# Mutating a helical minibinder against elongation factor P

The starting design was a 63-residue minibinder that laid two helices across a largely helical surface of its target, translation elongation factor P.

Target sequence: MLNFTTDISKIGGWLTETEARFLYGCAKKLSQDSLIIEIGSWKGRSTICFGKGAKDGNGAKIYAIDPHTGSSEQRRWYGKVNTYDEFIKNIKTADVDKYIVPIRKTSVDAAKEFRWLVDFVFIDGAHEYEFVKKDYDSWFPKLKSGGIIAFHDCWHAPGVHFLTAIILLTSSRVRLPKLIDTLTVMEKVEKNTAGERIGNLTFIIYRLLFGWIGTLKMDYTGTVK

Starting binder: MTREERRAIYLRLYLEMRVPEFILEIAIAILAVSGSSDLDKFIDEAAKYIKKLEEKFEKIRRQ

This is the structural model for those sequences.
């Protein structure tokens, strides 16, 4: 029995068990040639979900992109931040470091050097609208058609919530949105249909009415409290 | 305040913030469907309002 949620239970961060199982499952289904981009690794909680999935699945590779110096928000709260050593310790302790390639850069700088198309993009960096938009603009073009993009923490982060709404309302390139607690998940396509655009609109109404339910599950877990 | 009282206040603030945001989203949908040249300008102005929501949300989180 592999209970990977025990491995992450003491790692600080905000990620519900349902969200963790979703990220794990996505990585498990991907092939050994598949690439996952994680923007915002922090102490490795979501990174380990992807790594465990890759390990139990087919060995997909995770590029974990985080300067490990904190977001502007985190620096205002805590001053100087460095999470890299803890991140490395955590992925090694979970025995998933083989599947993870850390990139200690901003997402924008990493994107300038990254040359491959990818199968999955997870956006969990700075939550202000201007930064999440830069993350999206930098990495959505590298996502394969049929690939998945997921945004974390949309329930209490107005910038993330607003950006995902703009994408769903205005883009011809996304379809089949899903809400998984605080994740908004979308599939990339070359061009969506009118029916898919209607589905995108109805999702925004659904998330308005029911998105708060996932927030009741979200607490900081791990070493803080 | 208790955790339950804090969660109830947080949820209420979340819902109250979402309604004004939804009104902006409706306007964006109308501009997008009509092909309006004002769409990008409206999104830029709405983002300023979202920044105010971000600041309010940050103060709540610090409590």
């Amino acid at each position: 029995m592999l209970n990977f949620t025990t491995d992450i239970s003491k790692i600080g961060g905000w990620l519900t068990e349902t969200e963790a199982r979703f990220l794990y499952g996505c990585a498990k289904k991907l092939s050994q040639d598949s690439l996952i981009i994680e923007i915002g690794s922090w102490k490795g909680r979501s990174t380990i979900c992807f790594g465990k999935g890759a390990k139990d699945g087919n060995g997909a590779k995770i590029y974990a992109i985080d300067p490990h110096t904190g977001s502007s928000e985190q620096r205002r709260w805590y001053g100087k931040v460095n999470t890299y050593d803890e991140f490395i310790k955590n992925i090694k302790t979970a025995d998933v470091d083989k599947y993870i390639v850390p990139i200690r850069k901003t997402s924008v700088d990493a994107a300038k050097e990254f040359r491959w198309l990818v199968d999955f993009v997870f956006i969990d960096g700075a939550h202000e609208y201007e930064f999440v938009k830069k993350d999206y603009d930098s990495w959505f073009p590298k996502l394969k058609s049929g690939g998945i993009i997921a945004f974390h923490d949309c329930w209490h982060a107005p910038g993330v919530h607003f950006l995902t709404a703009i994408i769903l309302l205005t883009s011809s390139r996304v379809r089949l949105p899903k809400l998984i607690d605080t994740l908004t998940v979308m599939e990339k396509v070359e061009k969506n249909t009118a029916g898919e655009r209607i589905g995108n609109l109805t999702f925004i109404i659904y998330r308005l009415l029911f998105g708060w339910i996932g927030t009741l599950k979200m607490d900081y877990t791990g070493t803080v409290k | 305040m208790t955790r339950e009282e804090r969660r109830a206040i947080y949820l209420r603030l979340y819902l109250e913030m979402r309604v004004p945001e939804f009104i902006l989203e409706i306007a964006i949908a109308i501009l997008a469907v009509s092909g309006s040249s004002d769409l990008d300008k409206f999104i830029d102005e709405a983002a300023k309002y979202i920044k105010k929501l971000e600041e309010k949300f940050e103060k709540i989180r610090r409590q």

On the binder's first helix, Tyr10 and Tyr14 shared target Trp155, Arg18 and Glu21 met target His161, and Glu25 and Ile28 reached target Leu169. On the second, Ile50 covered target Pro158 and Phe162, Glu54 hydrogen-bonded to the target backbone, and Arg61 formed a salt bridge with target Glu73.

All structures and binding outcomes here are computational estimates, with nothing measured in the lab. Each mutant was built on the best design up to that point, the incumbent, and compared with it.

## 1. Histidine in place of Ala29

Histidine in place of Ala29 gave a predicted loss. The alanine, on the first helix, had only grazed target Leu169, and the histidine found no lasting partner. The binder shifted, bringing its Arg3 and Arg6 onto target Trp14 while its Glu21 lost the hydrogen bond to target His161. The bulkier, polar ring may have fitted poorly in the original pose.

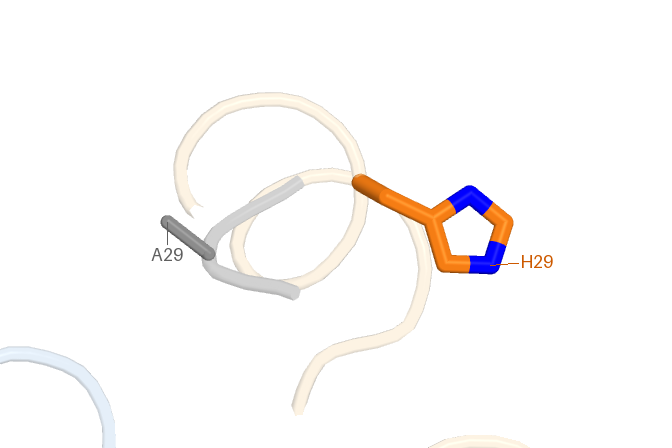
Histidine (orange) in place of Ala29 (gray), with the old binder laid onto the new pose and no target residue, otherwise blue, near enough to draw. Only one of the repeated predictions is pictured each time, with dashes for its possible hydrogen bonds; the text goes by what most predictions agree on, which may be fewer bonds.

## 2. Lysine in place of Glu25

A large predicted loss followed from lysine in place of Glu25. Both side chains lay against target Ala165 and Leu169, but lysine also brought a positive charge close to target Arg207. Since the local packing survived, repulsion is the likeliest explanation.

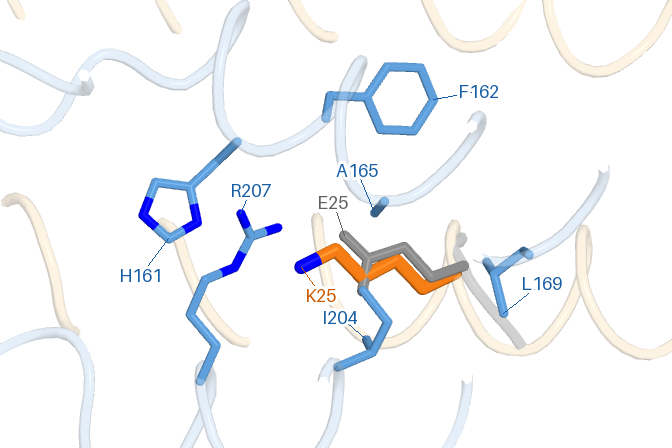
Lysine in place of Glu25, with target Ala165, Leu169, Ile204 and Arg207.

## 3. Leucine in place of Arg18

Leucine in place of Arg18 produced a predicted gain and became the incumbent. Arginine had rested on target His161, whereas leucine settled against target Leu208, a natural partner for a branched hydrocarbon. Along the same helix, binder Arg7 and Tyr14 picked up hydrogen bonds to the target backbone at Leu216 and Arg207, respectively. Removing a long, charged side chain probably let this helix seat better on a greasy surface.

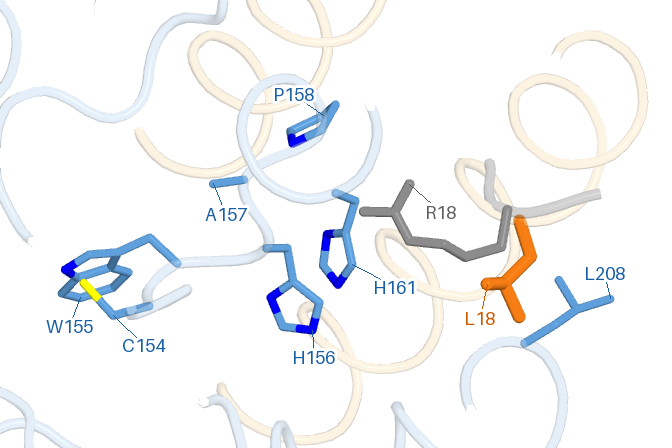
Leucine in place of Arg18, among target Trp155, Pro158, His161 and Leu208.

## 4. Methionine in place of Phe22, leucine in place of Arg61

This mutant combined methionine in place of Phe22 with leucine in place of Arg61, for a predicted gain, and both were carried forward. On the first helix, methionine kept phenylalanine's contact with target Leu208. Near the end of the second, leucine stayed against target Trp77 but gave up the salt bridge to target Glu73.

Elsewhere, binder Glu25 gained a hydrogen bond to target His161, while binder Glu21 lost one to the backbone of target Phe162. Exposed salt bridges often contribute little, which may have made this one expendable, but neither mutation can be credited separately.

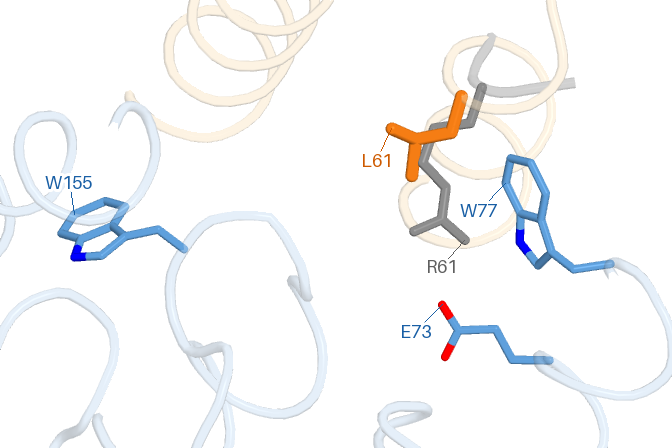
Leucine in place of Arg61, with target Glu73, Trp77 and Trp155.

## 5. Tyrosine in place of Ala29

With tyrosine in place of Ala29, the prediction was essentially unchanged, and the incumbent stayed. The ring reached target Leu169 and Leu201, well beyond alanine's light touch, but binder Glu25 lost its hydrogen bond to target His161. The two effects may have cancelled. Since tyrosine was tolerated, size alone seems unlikely to explain the earlier result with histidine.

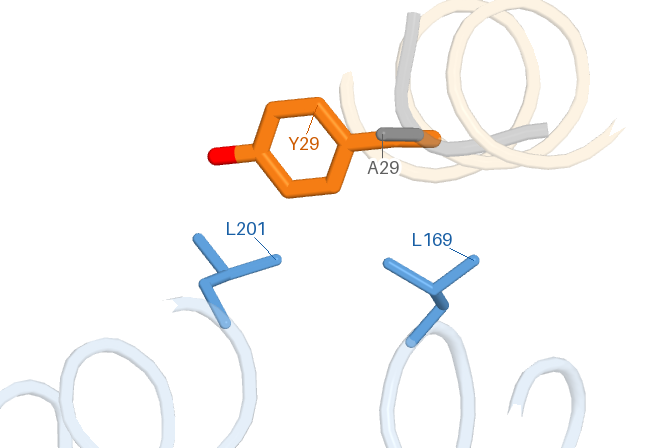
Tyrosine in place of Ala29, beside target Leu169 and Leu201.

## 6. Proline in place of Tyr14

Proline in place of Tyr14 came out as a predicted loss. Tyrosine had lain against target Trp155 and Trp212 and hydrogen-bonded to the backbone of target Leu208. Proline touched only target His156, and binder Arg3 and Arg6 lost their salt bridges to target Asp219. Proline lacks both an aromatic ring and the backbone NH that a helix needs, so it plausibly hurt packing and helix geometry together.

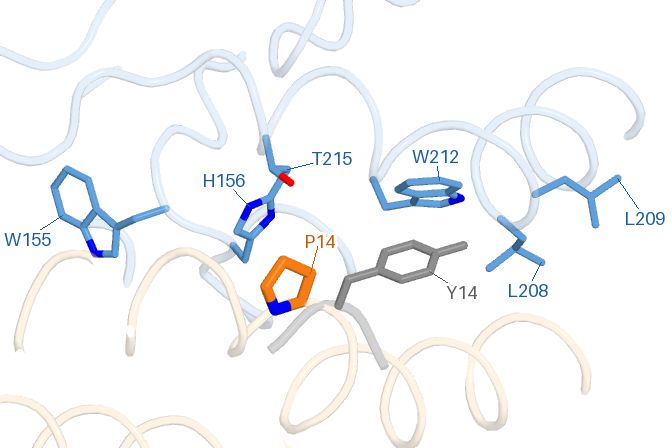
Proline in place of Tyr14, with target Trp155, His156, Leu208 and Trp212.

## 7. Arginine in place of Leu11, glutamate in place of Met17

Pairing arginine in place of Leu11 with glutamate in place of Met17 led to a predicted loss. Binder position 11 merely brushed target Leu216 before and after. Methionine, however, had nestled against target Trp155, Pro158 and His161, and glutamate held none of those contacts. That made position 17 the stronger suspect, although this pair could not settle the matter.

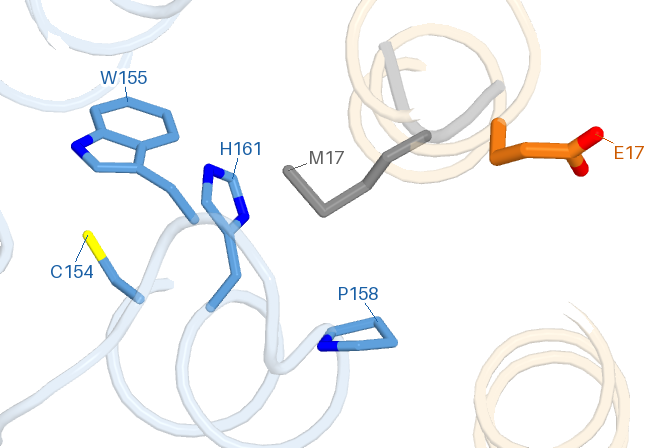
Glutamate in place of Met17, near target Cys154, Trp155, Pro158 and His161.

## 8. Tyrosine in place of Leu24

The result for tyrosine in place of Leu24 was a predicted loss. Leucine had sat against target Phe162, which tyrosine scarcely reached, and the salt bridge from binder Arg6 to target Asp219 also disappeared. Two aromatic rings pack well only at suitable angles, and the first helix may not have offered one here.

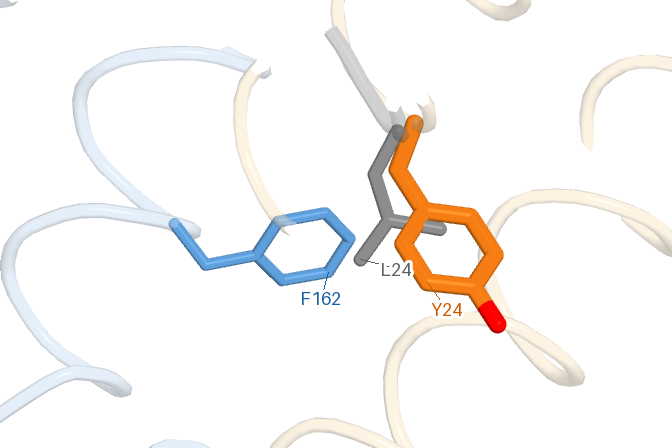
Tyrosine in place of Leu24, next to target Phe162.

## 9. Aspartate in place of Ile28, lysine in place of Glu54

Aspartate in place of Ile28, together with lysine in place of Glu54, caused a large predicted loss. The mutant could not be placed reliably on the target, so only the old contacts offer clues. Ile28 had covered target Phe162 and Leu169, an unwelcoming surface for a short, charged side chain.

Glu54 had leaned on target Glu128 and Pro158 and hydrogen-bonded to the backbone of target Tyr129 and Gly159. A carboxylate can accept hydrogen bonds from backbone NH groups, and lysine's ammonium group cannot. Either mutation, or both, could have been responsible.

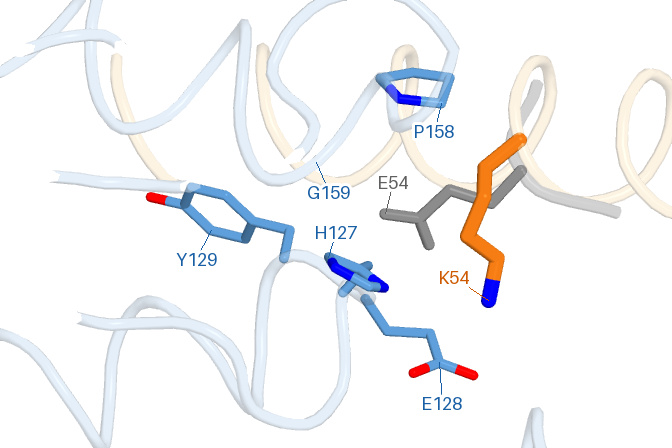
Lysine in place of Glu54, with the mutant laid onto the earlier design's pose beside target Glu128, Tyr129, Pro158 and Gly159.

## 10. Lysine in place of Glu21

Lysine in place of Glu21 registered a predicted loss. Glutamate had hydrogen-bonded to target His161 and touched target Phe162. Lysine remained against His161 but traded those interactions for a hydrogen bond to the backbone of target Trp155 and contact with target Leu208. Binder Met17 also came away from His161. The new bond apparently did not repay the disturbed packing and a positive charge in mostly nonpolar surroundings.

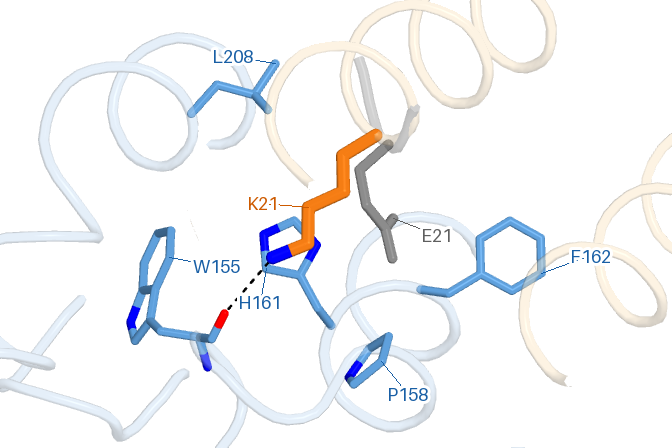
Lysine in place of Glu21, with target Trp155, His161, Phe162 and Leu208.

## 11. Glutamate in place of Met17, phenylalanine in place of Leu18

For glutamate in place of Met17 plus phenylalanine in place of Leu18, the predicted loss was large. Glutamate again had no stable partner. Phenylalanine abandoned leucine's contact with target Leu208 and took over methionine's former patch of Trp155, Pro158 and His161. Farther along, binder Leu24 came off target Phe162, and binder Glu25 off target Leu169. Covering the patch from a neighbouring position did not rescue the design, perhaps because it unsettled the rest of the helix.

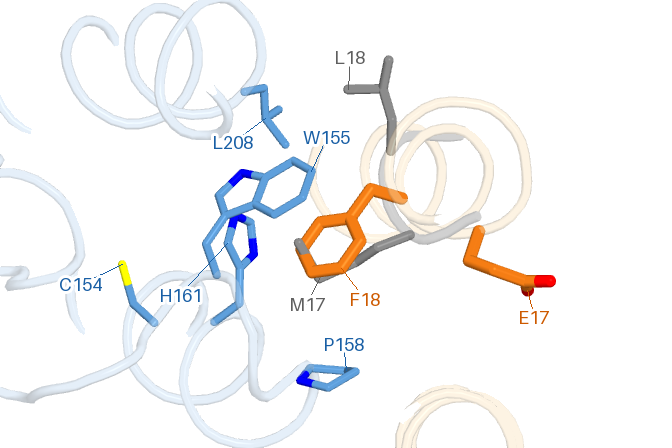
Phenylalanine in place of Leu18 and glutamate in place of Met17, with target Trp155, Pro158, His161 and Leu208.

## 12. Lysine in place of Tyr14, arginine in place of Leu61

Lysine in place of Tyr14 and arginine in place of Leu61 together yielded a predicted loss. Arginine restored the original salt bridge to target Glu73 and kept contact with target Trp77. Lysine gave up tyrosine's hold on target Trp155 and Trp212, along with its backbone hydrogen bond, and only skimmed target His161. Losing the ring would fit both this result and the proline one, though the reversal at position 61 may have contributed.

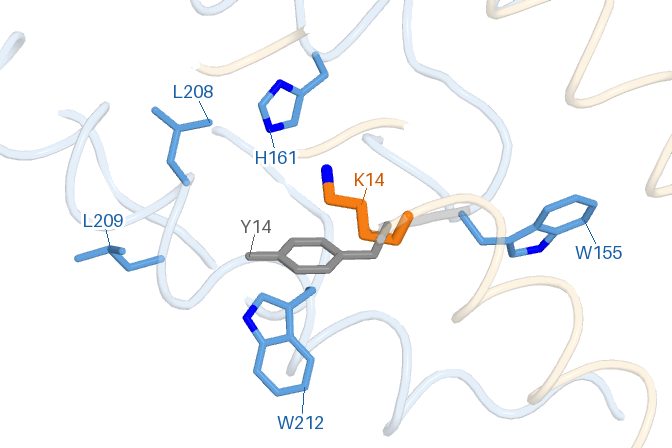
Lysine in place of Tyr14, among target Trp155, His161, Leu208 and Trp212.

## 13. Isoleucine in place of Ala27

Isoleucine in place of Ala27 made no appreciable predicted difference and was not kept. Neither side chain consistently reached the target from this first-helix position, so the added hydrophobic bulk presumably had nothing to bury against. Binder Glu25 lost its hydrogen bond to target His161 without an evident penalty.

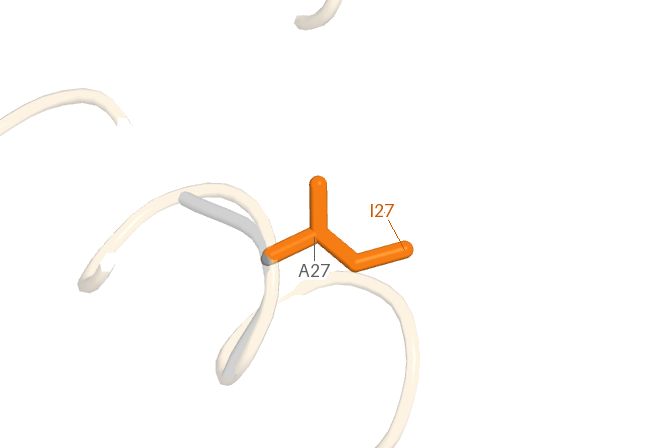
Isoleucine in place of Ala27, with no target residue near enough to draw.

## 14. Glutamate in place of Met17

On its own, glutamate in place of Met17 brought a predicted loss. The contacts with target Trp155, Pro158 and His161 vanished again, as did the salt bridges from binder Arg3 and Arg6 to target Asp219. Methionine's flexible, nonpolar chain can mould itself to rings, whereas a carboxylate probably prefers to stay in water. This mutation could therefore account for mutant 7, while the steeper drop in mutant 11 suggests that phenylalanine at position 18 added a cost there.

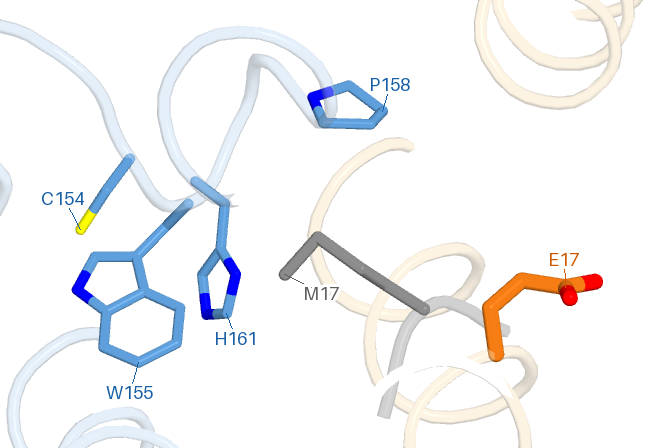
Glutamate in place of Met17, with target Cys154, Trp155, Pro158 and His161.

## 15. Phenylalanine in place of Glu21

Phenylalanine in place of Glu21 delivered a predicted gain and was kept. The ring forfeited the hydrogen bond to target His161, but retained contact with His161 and Phe162 and added target Pro158. Binder Leu24 and Ile28 came off Phe162, while binder Tyr10 gained target His156 and binder Glu25 gained target Ile204. With phenylalanine ahead of glutamate and lysine behind it, this site seems to reward nonpolar coverage more than hydrogen bonding.

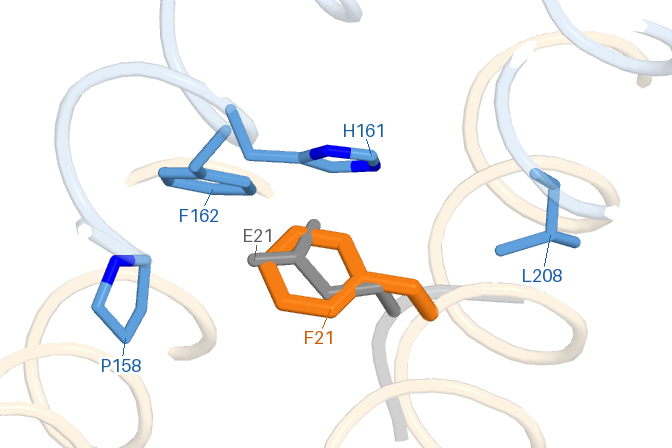
Phenylalanine in place of Glu21, with target Pro158, His161, Phe162 and Leu208.

## The final design and what the target wants

The best design was mutant 15, a large predicted gain over the start. It carried leucine in place of Arg18, phenylalanine in place of Glu21, methionine in place of Phe22 and leucine in place of Arg61.

Final binder: MTREERRAIYLRLYLEMLVPFMILEIAIAILAVSGSSDLDKFIDEAAKYIKKLEEKFEKILRQ

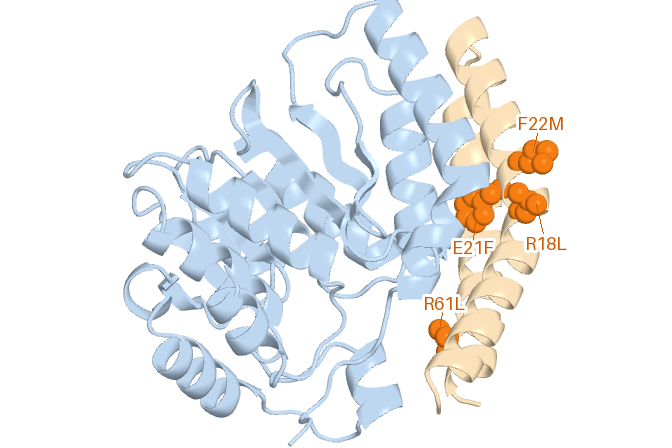
The final complex, with the target pale blue, the binder pale orange and the side chains that differ from the start as orange spheres.

The predictions favor a largely nonpolar face on the binder's first helix: tyrosine at 14 against target Trp155 and Trp212, methionine at 17 against target Trp155 and His161, leucine at 18 against target Leu208, and phenylalanine at 21 over target Pro158, His161 and Phe162. Methionine at 22 and leucine at 61 were favored as a pair.

On the second helix, binder Ile43 and Ile50 covered target Phe162 but were never varied. Binder Glu54 looks worth keeping for its bonds to the target backbone, as does Ile28 on the first helix for its packing, though those two were only mutated together.

The predictions disfavor lysine at binder position 25, near target Arg207, as well as glutamate at 17, lysine at 21 and proline at 14. Extra bulk at 24, 27 or 29 earned nothing. Hydrophobic side chains were most clearly favored where they replaced a charged residue already lying on the target's nonpolar patch around His161.